Designing a minibinder against an Imm1 family immunity protein

The target is an Imm1 family immunity protein from Actinomycetes, or possibly one domain of it: MTNTIGVTFDGGLPLPGQKLLPTGHDLLVIATPDDLDQFVAGLIEDYGSHAAYARLLDTPVDEDTGLPPQSLMFAVNRNGKVGSLKYYDEDTIWYAAGDAADDEVSYTIFGNPVPWPPDSEIPLDHVKAAVNHFREHARDRWHGVKWTAWPEEVPI

The starting binder has 73 residues: MFKSQRAQLLTALMMEAARVLGSDDDDESLKRLKKLIEKLEKAKEENKGKAPEKDVEQMEKALLFAKQVVAQR

This is the structural model for those sequences.
Amino acid sequence: MTNTIGVTFDGGLPLPGQKLLPTGHDLLVIATPDDLDQFVAGLIEDYGSHAAYARLLDTPVDEDTGLPPQSLMFAVNRNGKVGSLKYYDEDTIWYAAGDAADDEVSYTIFGNPVPWPPDSEIPLDHVKAAVNHFREHARDRWHGVKWTAWPEEVPI
Amino acid sequence: MFKSQRAQLLTALMMEAARVLGSDDDDESLKRLKKLIEKLEKAKEENKGKAPEKDVEQMEKALLFAKQVVAQR
Repeated sequence: MTNTIGVTFDGGLPLPGQKLLPTGHDLLVIATPDDLDQFVAGLIEDYGSHAAYARLLDTPVDEDTGLPPQSLMFAVNRNGKVGSLKYYDEDTIWYAAGDAADDEVSYTIFGNPVPWPPDSEIPLDHVKAAVNHFREHARDRWHGVKWTAWPEEVPI
Repeated sequence: MFKSQRAQLLTALMMEAARVLGSDDDDESLKRLKKLIEKLEKAKEENKGKAPEKDVEQMEKALLFAKQVVAQR
């Protein structure tokens, strides 16, 4: 099985140097760690603090809902130092908890700034490691971060 | 429908709404958006009285926005 993820963040055209998927409008192919590095750099440069939504392209979706069994939203701070992770399994939403809290954690996706849990910022290298892990092992969350249930008070 | 499934439907709906807003003649995105509206309406009704009220309100707000996007086409 070739493990690639399709990533989208604004519903528009791909970032420079990225290729579109044949089956998904404006879904960017990330097949390697280098693809992810280029995507993250481009996102920070052109969009600032922004999230992106990823799903595994070769995993079947539920015919009734159209939803994959797992998906991942990842986000990067414009400072290039931290970001955040939101993991969707079959019934629960998880986020990666960091060491510090900031009541102002927010990322834009699809043109909308969205609040995230105050303690959700983690090192960018951990964000990238988790995305690369998801590409290869989508059913398991990367163990290098502390996964915590999405809080009730933060919008889903 | 589980919380993560509702969240994924919301994400997909907002994605297709953004595509429709960004292009006047993307008929495929419009078709996908209309289908997602139907799915999220169903999810909302199935979860009334079962999911937290704020989650239902979030689905209602997203549906209102998506329907306005469709209506402008």

The site combines strands bearing the target's Tyr53, Tyr88 and Ile93 with loops bearing Leu67, Phe110, several acidic residues and the terminal Ile156. The binder meets it mainly through helix 1, with help from helices 2 and 3. Every structure and outcome here is computed rather than measured. In each round, a script mutates the best design so far, called the template; mutations always refer to binder positions.

Round 1. Should I expect Gly22Arg to boost binding?

Prediction: Yes, a boost is likely. The glycine in helix 1 has no lasting contact, whereas arginine reaches the target's Leu13 and Asp10, forming a salt bridge with the aspartate and a hydrogen bond to its backbone. The gain could come from these contacts or from replacing a flexible glycine within a helix. This becomes the template.

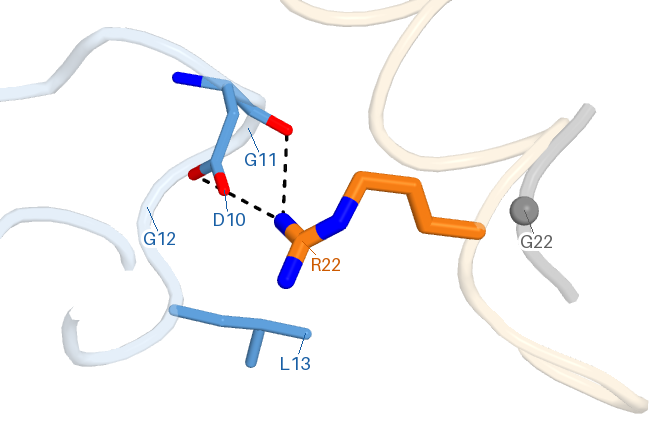
Gly22Arg beside target Asp10 and Leu13, with the old side chain in gray, the new one in orange and target residues in blue. Dashes in these pictures mark polar contacts in a single prediction; the text follows the consensus of the predictions, so the two can differ.

Round 2. Does the variant with Lys3Tyr and Arg19His enhance binding?

Prediction: No, it greatly reduces binding. In helix 1, tyrosine keeps the lysine's contact with target Ile93 but loses Ile156. Histidine still hydrogen-bonds to the backbone of target Gly11 but gives up the salt bridge to Asp26. Either loss could matter, and the template stays.

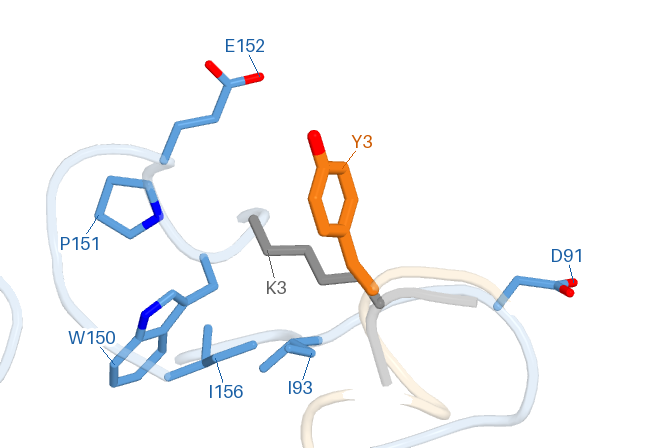
Lys3Tyr near target Ile93 and Ile156.

Round 3. How does Phe2Ser with Ala18Gln rate: helps, hurts or neutral?

Prediction: It helps. In the binder's opening loop, serine stays against target Asp91 and adds a hydrogen bond to the Glu90 backbone. A small polar residue may suit this acidic turn better than a greasy ring. Gln18 in helix 1 only grazes target Asp10 and Phe110, and binder Arg22 loses its salt bridge. Neither mutation can be credited alone, and both join the template.

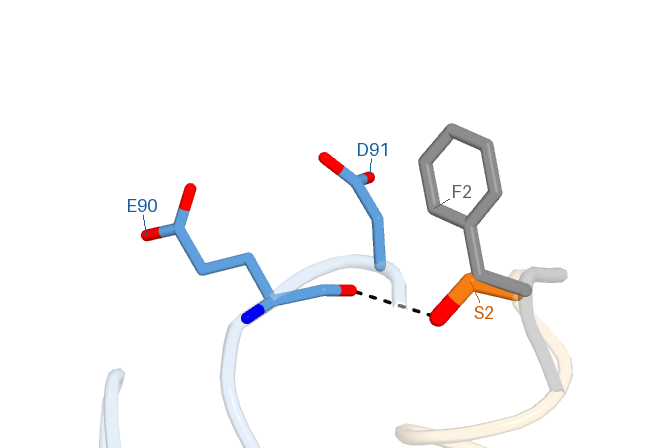
Phe2Ser beside target Glu90 and Asp91.

Round 4. Does the variant with Ala7Ile and Lys54Leu bind less or more avidly than the template?

Prediction: Far less avidly. Ala7 in helix 1 nestles among target Tyr88, Ile93 and Ile156, while Lys54 in helix 3 hydrogen-bonds to the backbone of target Glu153. The variant cannot be placed reliably, so its contacts are unknown. Isoleucine may crowd a tight space, and leucine's side chain cannot donate a hydrogen bond. Both are dropped.

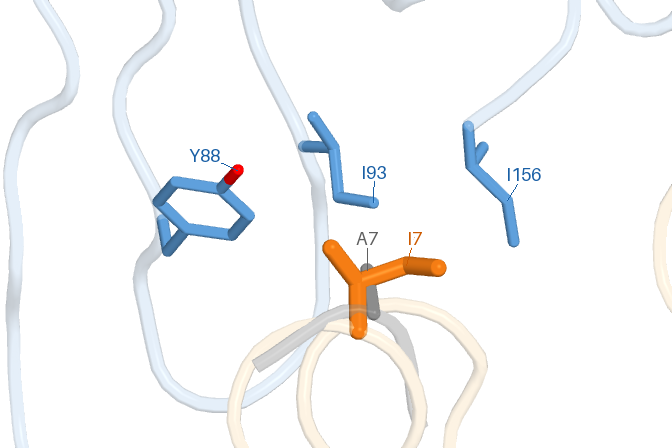
Ala7Ile with target Tyr88, Ile93 and Ile156.

Round 5. Should I expect Gln8Asp with Arg22Glu to boost binding?

Prediction: No, expect a steep decline. Asp8 looks well connected, with hydrogen bonds to target Tyr53 and Ser71 and a salt bridge to Arg55. However, Glu22 only skims the target's Gly11 loop, where arginine rested, and binder Leu9 and Leu10 lose their hydrophobic contacts. Adding two acids to helix 1 may be costly against an already acidic site. The template stands.

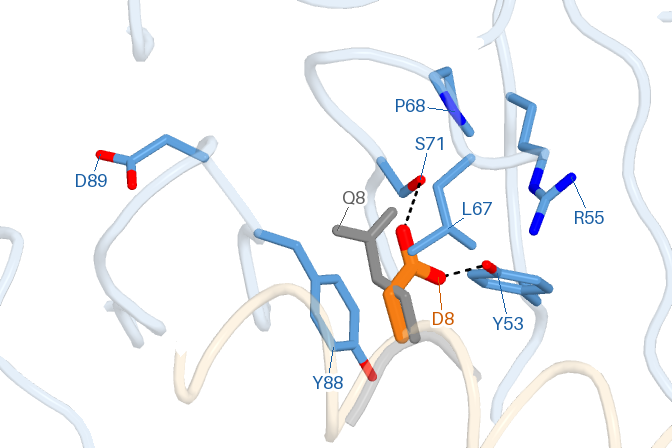
Gln8Asp among target Tyr53, Arg55, Ser71 and Tyr88.

Round 6. Does the Arg32Phe variant enhance binding?

Prediction: No, it reduces binding. This helix 2 position trades a hydrogen bond to target His25 for contact with Leu15. Binder Arg19 also loses its bond to the His25 backbone, and binder Leu9 leaves target Leu67. The new nonpolar contact apparently fails to cover those losses, so Arg32 stays.

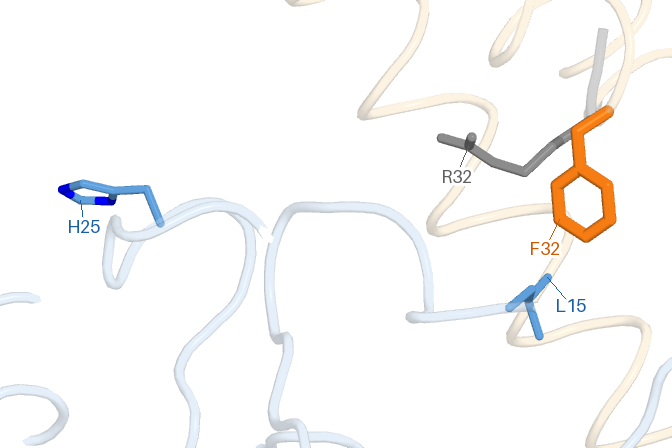
Arg32Phe near target Leu15 and His25.

Round 7. How does Arg19Lys rate: helps, hurts or neutral?

Prediction: Neutral. Arginine in helix 1 lies against target His25 and bonds to its backbone, while lysine settles against Gly11 and Asp26. Keeping a long, positive side chain near an acid may make this an even trade. The template retains arginine.

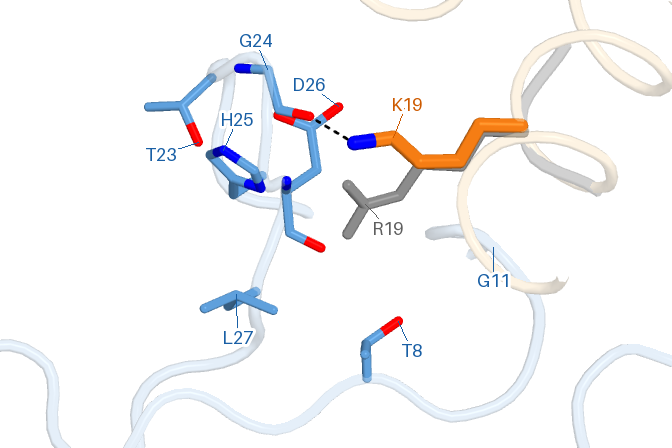
Arg19Lys near target Gly11, His25 and Asp26.

Round 8. Does the Lys3Arg variant bind less or more avidly than the template?

Prediction: More avidly. Arginine preserves the contacts with target Ile93 and Ile156 and adds hydrogen bonds to the backbone of Trp150, Pro151 and Glu152. Its broad guanidinium group can serve several carbonyl oxygens at once, which plausibly fastens the target's tail to the start of helix 1. Arg3 enters the template.

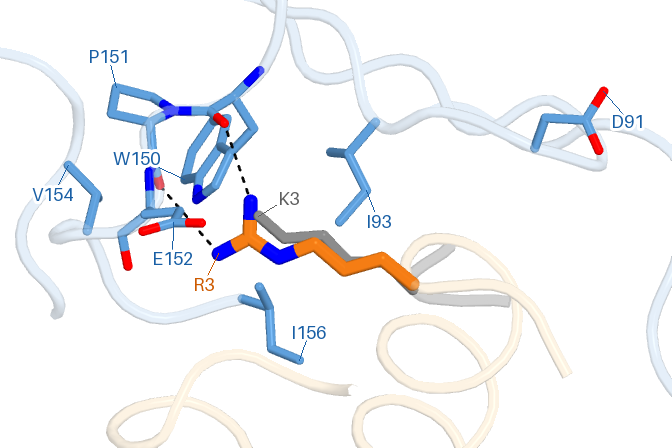
Lys3Arg with target Ile93, Trp150, Pro151, Glu152 and Ile156.

Round 9. Should I expect Met15Arg with Lys39Leu to boost binding?

Prediction: Yes, a boost is likely. Arg15 in helix 1 lies against target Thr8 and Phe110, as methionine did. Leu39 in helix 2 rests on target Thr65, replacing a hydrogen bond to its backbone. The benefit may be indirect, since binder Gln8 gains a hydrogen bond to target Tyr53 and binder Arg19 gains contact with target Asp26. Both mutations are carried forward, their separate effects unknown.

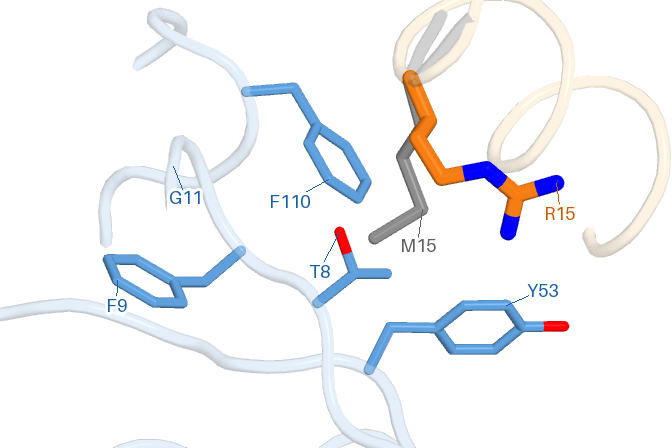
Met15Arg near target Thr8, Tyr53 and Phe110.

Round 10. Does the variant with Leu10Gly and Pro52Asp enhance binding?

Prediction: No, it reduces binding. Glycine removes the leucine's contact with target Ile156 and may loosen helix 1, where Ala7 loses touch with target Ile93. In a binder loop, Asp52 puts a negative charge beside target Glu152, where proline sat. Lost packing and repulsion are both plausible causes, and neither mutation is kept.

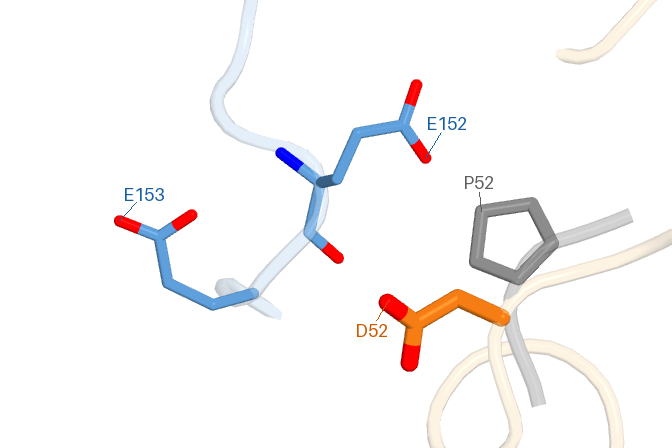
Pro52Asp beside target Glu152 and Glu153.

Round 11. How does Gln5Met rate: helps, hurts or neutral?

Prediction: Neutral. Both side chains reach from helix 1 to target Leu67. Glutamine's methylene groups may already supply what this contact needs, leaving little for a greasier residue to add. Gln5 stays.

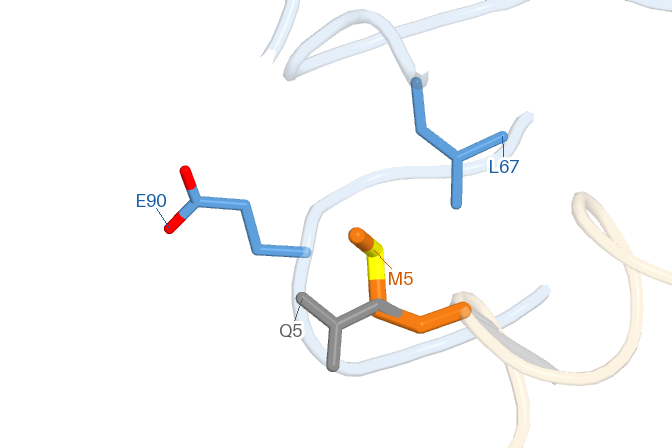
Gln5Met near target Leu67 and Glu90.

Round 12. Does the Arg15His variant bind less or more avidly than the template?

Prediction: About equally avidly. Histidine remains against target Thr8 and Phe110 and adds hydrogen bonds to Thr8 and Asp26, but binder Gln8 loses its bond to target Tyr53. The changes may offset one another, and the template keeps Arg15.

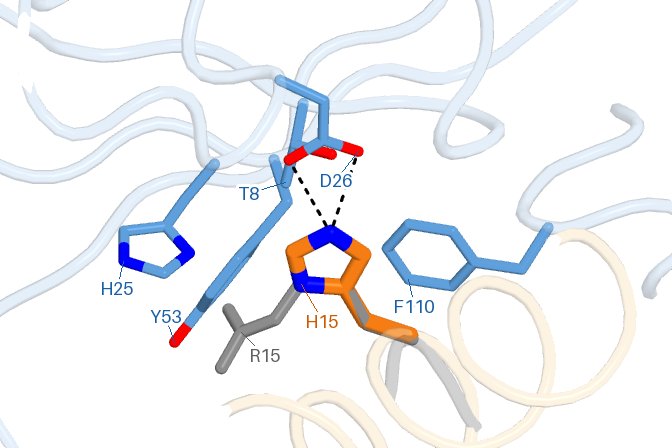
Arg15His among target Thr8, Asp26 and Phe110.

Round 13. Should I expect Ala7Val with Gln58Asn to boost binding?

Prediction: No, expect a large decline. Valine touches the same target residues as alanine but needs more room. In helix 3, the shorter Asn58 hardly reaches target Pro155 and Ile156 and loses the hydrogen bond to the Ile156 backbone. Binder Arg3 also loses its bonds to target Trp150 and Pro151, suggesting that one or both mutations loosen the hold on the tail. The template is unchanged.

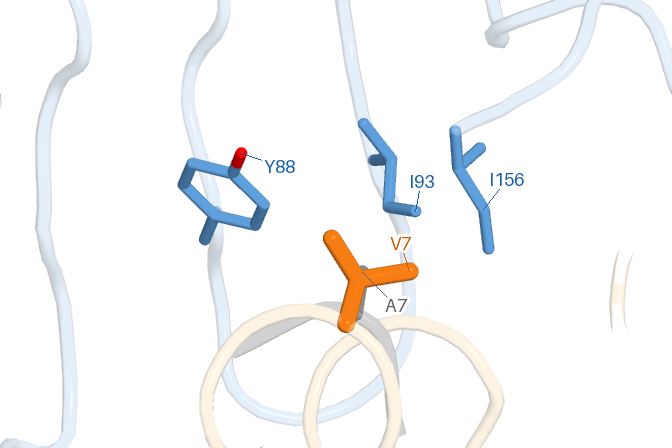
Ala7Val among target Tyr88, Ile93 and Ile156.

Round 14. Does the variant with Met1Gln and Leu10Ile enhance binding?

Prediction: No, binding is essentially unaltered. The binder's first residue gives up only a glancing contact with target Thr65. In helix 1, isoleucine meets target Ile156 as leucine does, so either hydrophobic shape seems to serve. Neither mutation is adopted.

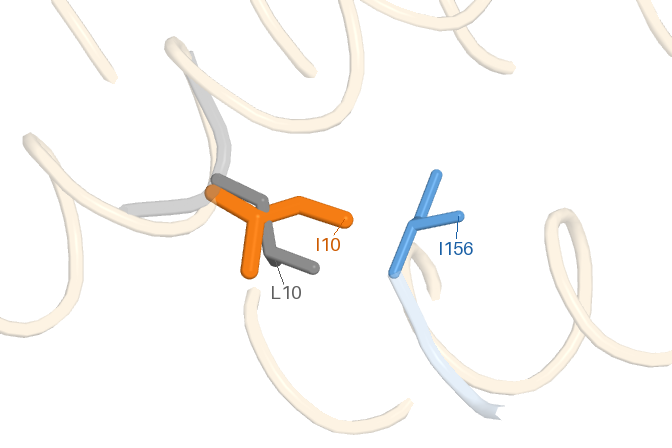
Leu10Ile beside target Ile156.

Round 15. How does Ser4Phe with Lys35Leu rate: helps, hurts or neutral?

Prediction: It hurts badly. Ser4 in helix 1 hydrogen-bonds to the backbone of target Asp89. Phenylalanine touches target Tyr88, Asp89 and Glu90 but loses that bond, and binder Ser2 and Gln5 lose their contacts too. Leu35 in helix 2 gives up only a faint touch on target Asp64. Crowding by the ring seems the likelier cause, though it is not tested alone. Both are discarded.

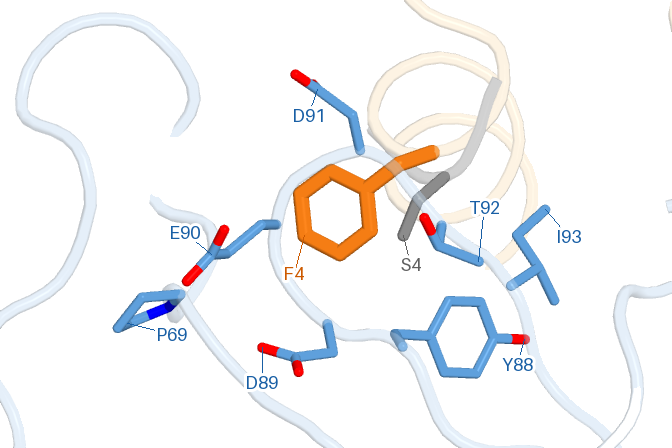
Ser4Phe near target Tyr88, Asp89, Glu90 and Asp91.

Round 16. Does the Gln18Glu variant bind less or more avidly than the template?

Prediction: About equally avidly. Glutamine and glutamate have similar shapes, and both lean from helix 1 onto target Phe110. The added charge appears tolerable here, although binder Arg22 loses some contact with target Asp10. Gln18 remains.

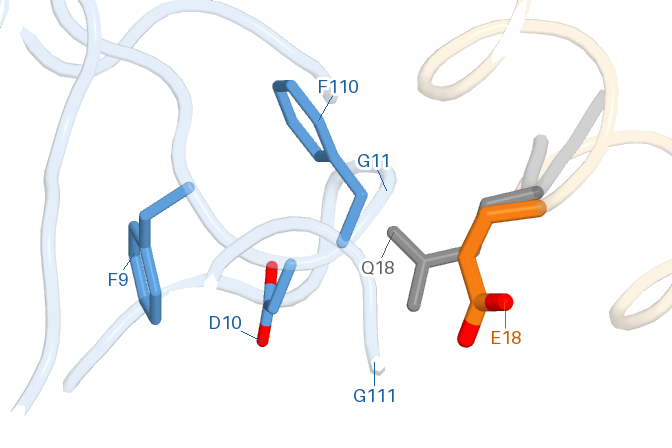
Gln18Glu near target Asp10 and Phe110.

Round 17. Should I expect Arg22Ser to boost binding?

Prediction: No, expect little change. In this template, Arg22 again has its salt bridge and backbone hydrogen bond with target Asp10, while serine makes no lasting contact. The contacts therefore do not explain the tie. Perhaps the gain in round 1 owes more to removing glycine from the helix than to pairing charges. Arg22 stays.

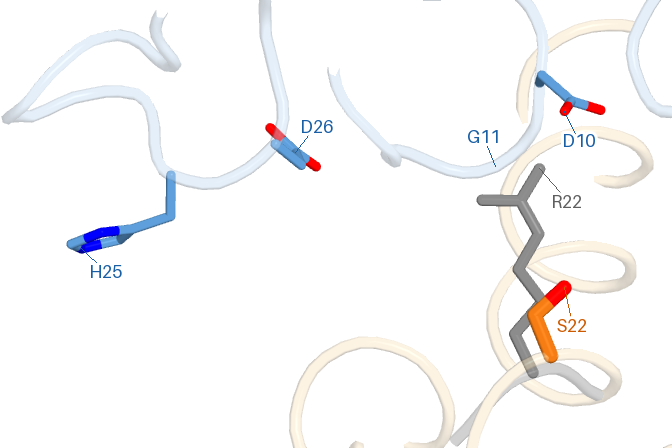
Arg22Ser near target Asp10 and Gly11.

The best design is the template from round 9, carrying Phe2Ser, Lys3Arg, Met15Arg, Ala18Gln, Gly22Arg and Lys39Leu. Its interface is modelled with confidence, and it is predicted to bind far better than the start.

Its sequence is: MSRSQRAQLLTALMREAQRVLRSDDDDESLKRLKKLIELLEKAKEENKGKAPEKDVEQMEKALLFAKQVVAQR

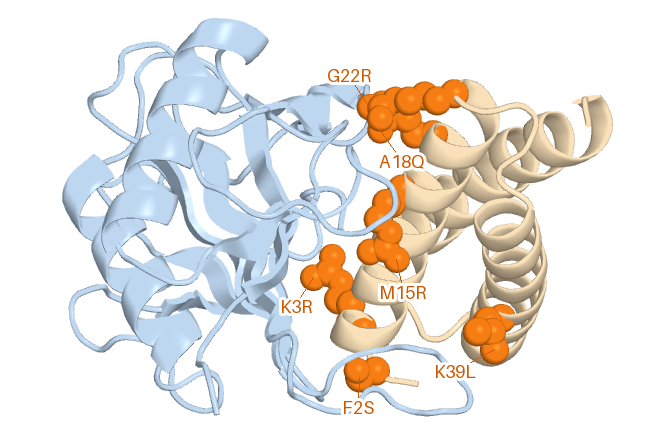
The final complex, with the target in pale blue, the binder in pale orange and side chains that differ from the start as orange spheres.

The predictions favor a binder whose first helix fits closely against the target's Tyr88 to Ile93 stretch and its tail. That means small polar residues at binder positions 2 and 4, alanine at 7, and arginine at 3 to bond with the tail's backbone. Leucine or isoleucine at 10 and the reach of glutamine at 58 cover target Ile156, while glutamine at 8 links target Tyr53 and Ser71. There is more freedom elsewhere: glutamine or methionine at 5, arginine or histidine at 15, glutamine or glutamate at 18, arginine or lysine at 19, and arginine or serine at 22.

They disfavor phenylalanine in place of Arg32 and glycine at 22. With less certainty, because these mutations come in pairs, they also argue against extra bulk at 4 or 7, tyrosine at 3, glycine at 10, a shorter side chain at 58, and acids at 8, 22 or 52.